Engineer: The target is a DUF6894 domain-containing protein from Rhizobium: MSKFYFKTNDNDGTWPGDSSFEFPTLMTAIEQAKKVLAEMAMDGIPDGNGRELSVEVENNDHQAVVVVSLVLNVEYMAPS

The starting nanobody, numbered sequentially along its chain, is: EVQLVESGGGLVQAGGSLRLSCVASGIILRYGLRAWYRQPPGNERDWVATIRKRSIKYADSVKGRFTVSRDNAKNTLYLQMNSLEPEDTATYYCWDKFNDIWGQGTLVTVSS

Structure prediction before any mutation:
């Protein structure tokens, strides 16, 4: 088990990971970070074109090791 | 790896107050939908309250007496129960919608 922290960036700002989560591997921490990102999106998708929601996975020393993110892009296409 | 752990239940006299806690691990309570449910002895599990990022809804039977709050720094959900009645006797559960995970429950007994 290793300790990780999740720092989140949503439409309201950036929020520190105050509580540590324990996972057997970084891969399992990443899978949980993806689930947190899904919940963030259910509360509100990115609020502008090219904007992102993100979860930064930090190790026990608070060093970022992975970032998972969602980006909303709207592209207007000509009629075919 | 996702866990919800309720605590704070106990025996209380009618008219009294009690605060329940639900500590979460593996999820971040700032986001998503969480709820309190209760199961009276020998009865079905009843909805008590739902909390989202920006809204809280209550069952009519507890409105004005119960308050849900969240401490994001402690990743803890609270249920403040005031003006308790014997009919509030139940095992209280917190629930996470996304993972469909329940805590083990905490028993509240309200004596007359």
């Amino acid at each position: 088990m290793s300790k990780f922290y999740f720092k989140t960036n949503d439409n309201d700002g950036t929020w520190p990971g105050d509580s540590s989560f324990e996972f057997p591997t970084l891969m399992t921490a990443i899978e949980q970070a993806k689930k947190v990102l899904a919940e963030m999106a259910m509360d509100g998708i990115p609020d502008g074109n090219g904007r992102e929601l993100s979860v930064e996975v930090e190790n026990n020393d608070h060093q970022a090791v992975v970032v998972v993110s969602l980006v909303l892009n709207v592209e207007y296409m000509a009629p075919s | 790896e996702v866990q919800l752990v309720e605590s704070g239940g106990g025996l209380v006299q009618a008219g009294g107050s009690l605060r329940l806690s639900c500590v979460a691990s593996g999820i971040i309570l700032r986001y998503g939908l969480r709820a309190w449910y209760r199961q009276p002895p020998g009865n079905e599990r009843d909805w008590v309250a739902t909390i989202r990022k920006r809204s809280i809804k209550y069952a009519d039977s507890v409105k004005g007496r119960f308050t849900v709050s969240r401490d994001n720094a402690k990743n803890t959900l609270y249920l403040q129960m005031n003006s308790l009645e014997p009919e509030d006797t139940a095992t209280y559960y917190c629930w996470d919608k996304f993972n469909d995970i329940w805590g083990q429950g905490t028993l509240v007994t309200v004596s007359s």

Analyst: All structures and binding outcomes here are computed, not measured.

Engineer: The first step changes the binder's Ile28 to Ala and Arg30 to Tyr in CDR1. The isoleucine rests against target Phe6, Phe21 and Val36, the arginine against Trp15. Is the binder likely to become stickier?

Analyst: No, likely far less sticky, so the start remains the baseline. No reliable bound arrangement emerges, and either mutation could be responsible.

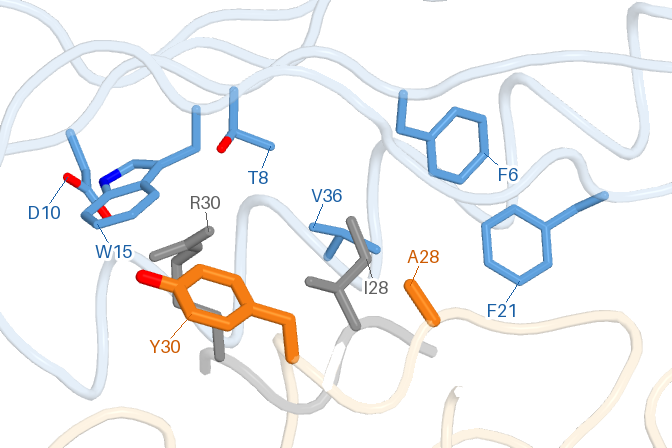
Binder Ile28 to Ala and Arg30 to Tyr, with old side chains gray, new ones orange, and target residues including Phe6, Trp15 and Phe21 blue. Only one of the repeated predictions is pictured each time, with dashes for its possible hydrogen bonds; the text goes by what most predictions agree on, which may be fewer bonds.

Engineer: How would Ile27 to Tyr with Arg30 to Ala change engagement? Binder Ile27 only grazes target Phe21 and Gln32.

Analyst: Predicted engagement weakens sharply, and the binder's placement becomes uncertain. Both pairs remove Arg30, which makes it a suspect.

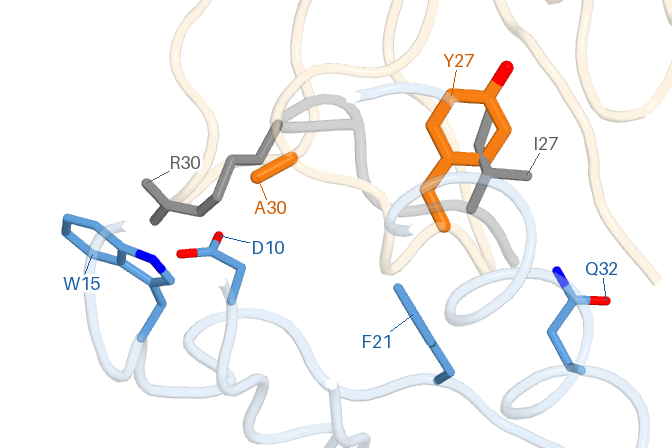
Binder Ile27 to Tyr and Arg30 to Ala, overlaid on the baseline pose near target Trp15, Phe21 and Gln32.

Engineer: Should Arg30 to Ser alone be avoided, given the arginine's contact with target Trp15?

Analyst: Yes, predicted binding drops steeply, with no convincing complex. Arginine's long chain and flat, charged tip suit an aromatic ring, and serine is probably too short to substitute.

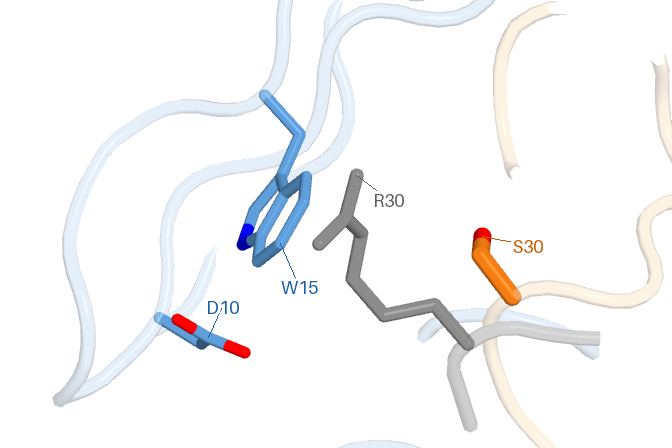
Binder Arg30 to Ser beside target Asp10 and Trp15.

Engineer: The backbone of binder Gly32, in CDR1, hydrogen-bonds to target Asp43. Is Gly32 to Val likely to add stickiness?

Analyst: No, the binder is likely less sticky, and its position is unresolved. A branched side chain may crowd this spot or distort the backbone that makes the bond.

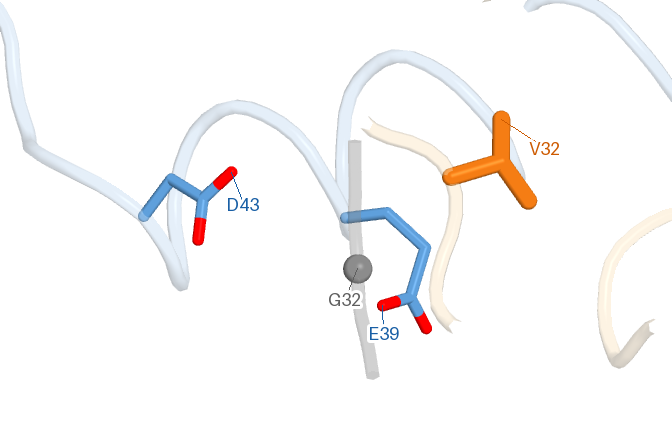
Binder Gly32 to Val beside target Glu39 and Asp43.

Engineer: Binder Arg34, also in CDR1, forms a salt bridge with target Glu39. How would Arg34 to Lys change engagement?

Analyst: It strengthens predicted engagement and becomes the baseline. Lysine keeps the bridge, while binder Val2 gains contact with target Gln32, and binder Tyr31 with target Val36. The smaller charged tip may let the surfaces settle closer.

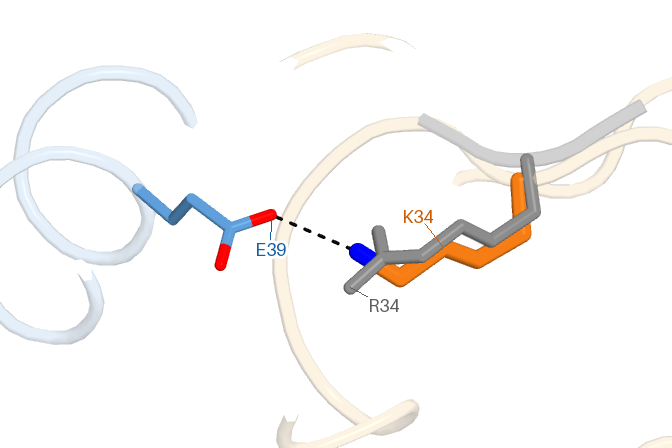
Binder Arg34 to Lys beside target Glu39.

Engineer: Should Ile28 to Leu be avoided? That isoleucine lies against target Phe6, Phe21 and Val36.

Analyst: No, it boosts predicted binding and is carried forward. Leucine keeps only the Phe21 contact, so the contacts don't explain the gain. Its different branching may suit the loop.

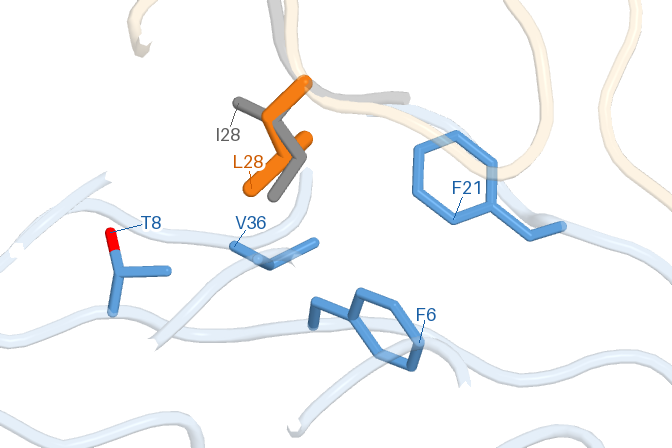
Binder Ile28 to Leu among target Phe6, Phe21 and Val36.

Engineer: The next step pairs Leu33 to Ile in CDR1 with Phe98 to Met in CDR3. The leucine has no stable target contact, while the phenylalanine covers target Lys35, Ala38, Glu39 and Met42. Is the result likely stickier?

Analyst: Yes, likely stickier, and both join the baseline. Binder Ile33 brushes target Glu39, and Met98 lies against target Lys35 and Glu39. Binder Asn99 gains a hydrogen bond to that lysine, while binder Arg54 loses its salt bridge to target Asp12. Flexible methionine may fit the helix better, but neither mutation is tested alone.

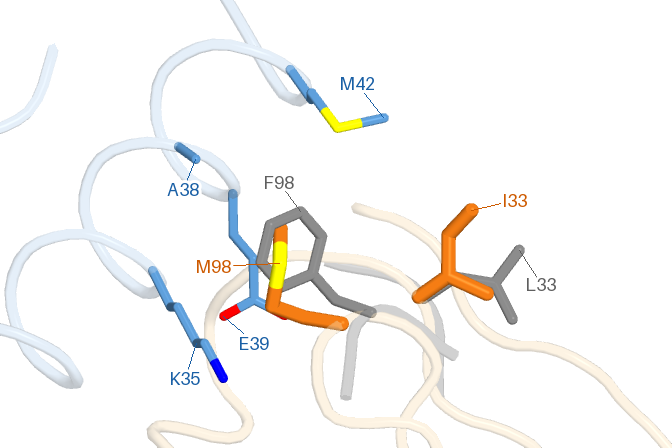
Binder Phe98 to Met and Leu33 to Ile near target Lys35, Ala38, Glu39 and Met42.

Engineer: How would Ile27 to Leu with Leu29 to Ile affect engagement? Binder Ile27 skims target Phe21 and Gln32, and binder Leu29 has no lasting partner.

Analyst: Modelled engagement strengthens, so both are kept. Leu27 only grazes target Phe21, Ile29 still lacks a partner, and binder Gly26 loses its backbone hydrogen bond to target Gln32. These contacts leave the improvement unexplained.

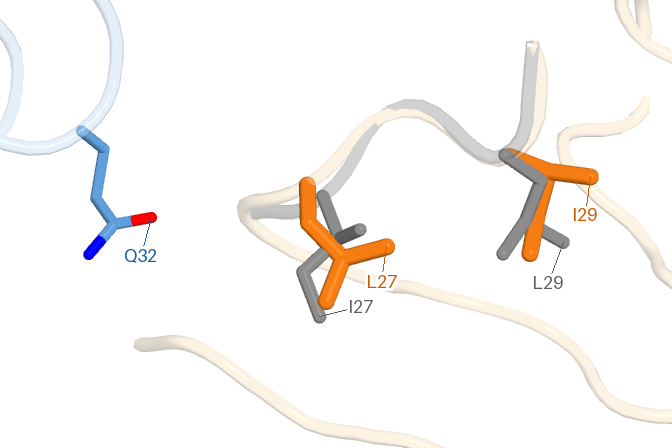
Binder Ile27 to Leu and Leu29 to Ile near target Gln32.

Engineer: Should Gly26 to Tyr with Tyr31 to Leu be avoided? In CDR1, the glycine lightly touches target Phe21, Phe23 and Gln32. The tyrosine hydrogen-bonds to target Thr8 and Asp10 and nestles against Val36, Glu39 and Met40.

Analyst: Yes, predicted binding falls sharply, leaving no dependable pose. Leucine cannot make tyrosine's side-chain hydrogen bonds, a plausible cause, though added bulk at position 26 could also matter.

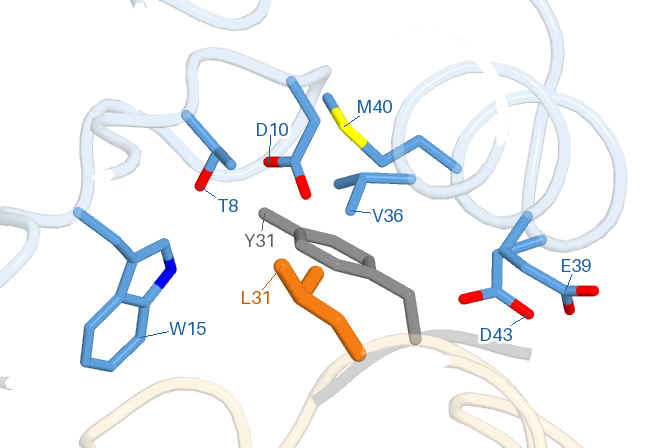
Binder Tyr31 to Leu among target Thr8, Asp10, Val36, Glu39 and Met40.

Engineer: Is Leu27 to Tyr likely to make the binder stickier, given that the leucine hardly reaches target Phe21?

Analyst: No, likely much less sticky. Tyrosine meets target Lys35, Val36 and Glu39, hydrogen-bonding to the glutamate, but binder Lys53 loses its packing and hydrogen bond with target Asp43. Accommodating the ring may disturb more valuable contacts than it adds.

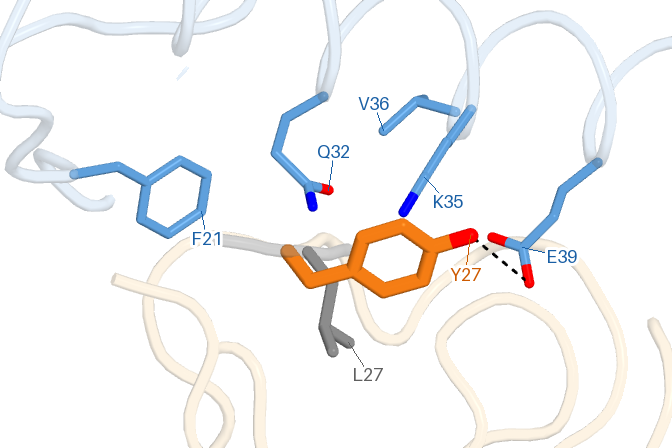
Binder Leu27 to Tyr near target Phe21, Lys35, Val36 and Glu39.

Engineer: How would Gly32 to Val change engagement on the current baseline, where the glycine still bonds to target Asp43?

Analyst: It greatly weakens predicted engagement, again without a trustworthy pose. The intervening mutations apparently make no room for valine.

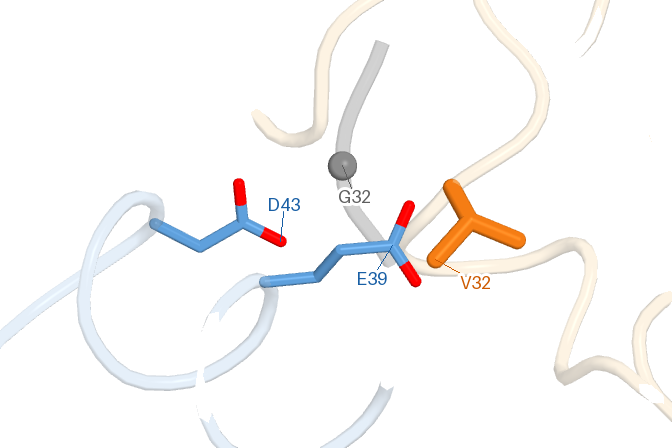
Binder Gly32 to Val, overlaid on the baseline pose near target Glu39 and Asp43.

Engineer: Should Arg30 to Leu with Lys53 to Pro be avoided? The arginine leans on target Trp15, and the CDR2 lysine lies against target Asp43, hydrogen-bonding to its backbone.

Analyst: Yes, computed binding drops heavily, and no clear complex forms. Leucine removes the charge beside the aromatic ring, and proline may bend CDR2, but their effects cannot be separated.

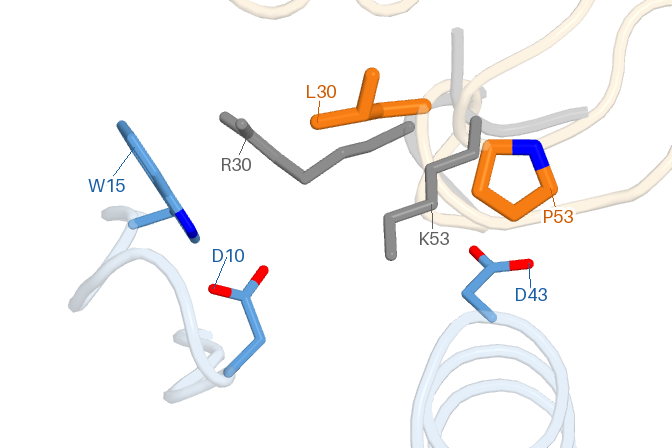
Binder Arg30 to Leu and Lys53 to Pro, overlaid on the baseline pose near target Asp10, Trp15 and Asp43.

Engineer: Is Leu27 to Val with Gly32 to Ala likely to add stickiness? The old residues graze target Phe21 and bond to target Asp43, respectively.

Analyst: No, the binder is likely far less sticky. The valine skims target Phe21 and Gln32, and the alanine merely brushes Glu39. Binder positions 32 and 53 lose their hydrogen bonds to target Asp43, as does binder Asn99 to target Gln32. New links from binder Gly26 and Lys53 to target Gln32 and Asp12 don't compensate. Even a methyl may be too much at position 32, although Val27 could contribute.

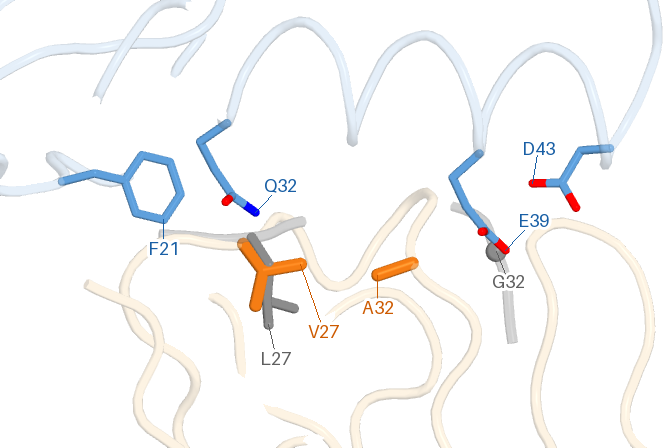
Binder Gly32 to Ala and Leu27 to Val near target Phe21, Gln32, Glu39 and Asp43.

Engineer: Binder Lys34 makes the salt bridge to target Glu39. What would Lys34 to Val do to engagement?

Analyst: Expected engagement weakens severely, with no well-defined pose. Arginine and lysine both reach that glutamate, so a long, positive side chain appears important.

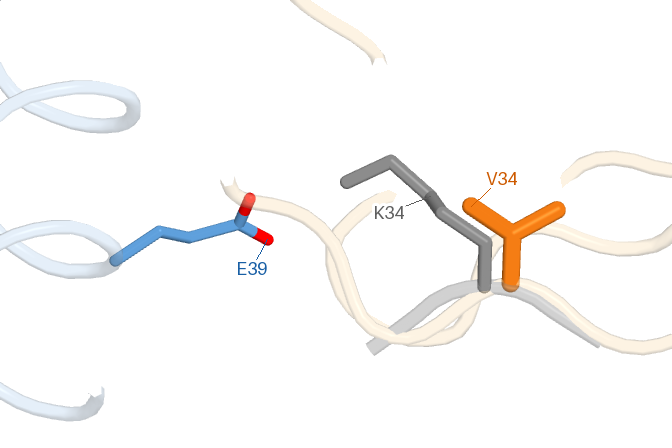
Binder Lys34 to Val beside target Glu39.

Engineer: Should Leu28 to Val be avoided, where the leucine rests on target Phe21?

Analyst: Not necessarily; it's predicted to be about neutral, and the baseline keeps leucine. Valine touches target Phe21 and Val36, and binder Gly26 regains its bond to target Gln32. This patch seems to accept several branched hydrophobic residues.

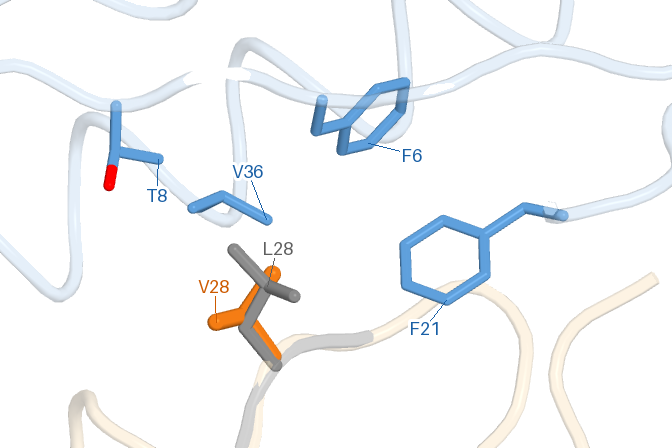
Binder Leu28 to Val among target Phe6, Phe21 and Val36.

Engineer: Is Gly26 to Asp likely to make the binder stickier? The glycine just skirts target Phe21, Phe23 and Gln32.

Analyst: No, likely far less sticky. Aspartate hydrogen-bonds to target Ser19 and the backbone of Asp18, but sits near Asp18's negative charge. The binder shifts: its Val2 and Ser25 replace Leu28 on target Phe21, its Leu27 meets target Phe6, and its Tyr31 leaves target Glu39. Repulsion or the loss of glycine's flexibility may be responsible.

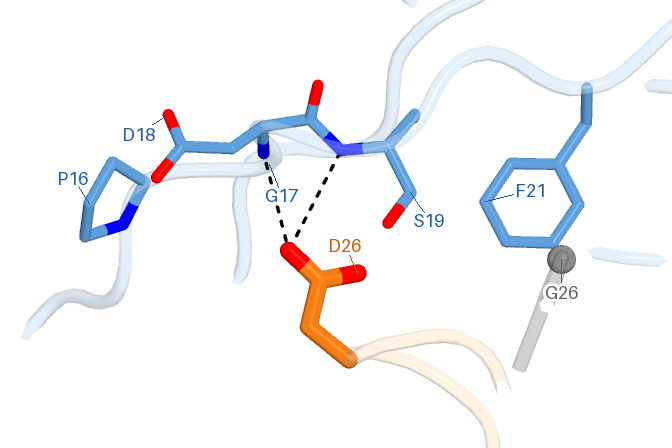
Binder Gly26 to Asp near target Asp18, Ser19 and Phe21, with the old binder overlaid on the new pose.

Engineer: Which design comes out best overall?

Analyst: The one carrying Ile27 to Leu, Ile28 to Leu, Leu29 to Ile, Leu33 to Ile, Arg34 to Lys and Phe98 to Met. It has a confidently modelled interface and is predicted to bind far better than the start: EVQLVESGGGLVQAGGSLRLSCVASGLLIRYGIKAWYRQPPGNERDWVATIRKRSIKYADSVKGRFTVSRDNAKNTLYLQMNSLEPEDTATYYCWDKMNDIWGQGTLVTVSS

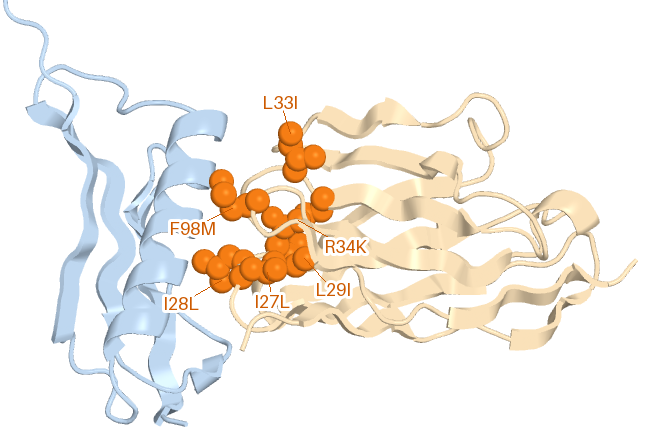
The final complex, with the target pale blue, the binder pale orange and side chains that differ from the start as orange spheres.

Engineer: What does this target want from a binder?

Analyst: The predictions favor an interface centered on the binder's CDR1. That means arginine at 30 against target Trp15, glycine at 32 for the backbone bond to target Asp43, and a positive residue at 34, preferably lysine, for target Glu39. Position 28 suits a hydrophobic residue such as leucine or valine against target Phe21. Tyrosine at 31 supplies packing and bonds to target Thr8 and Asp10, though it is never changed alone.

Around that core, binder Arg52 and Lys53 hold target Asp43, while binder Met98 and Asn99 meet the target helix around Lys35. The predictions favor conservative swaps that keep charge or hydrophobic character. They disfavor aspartate at binder position 26, tyrosine at 27, added bulk at 32, and losing the long, positive side chains at 30 or 34.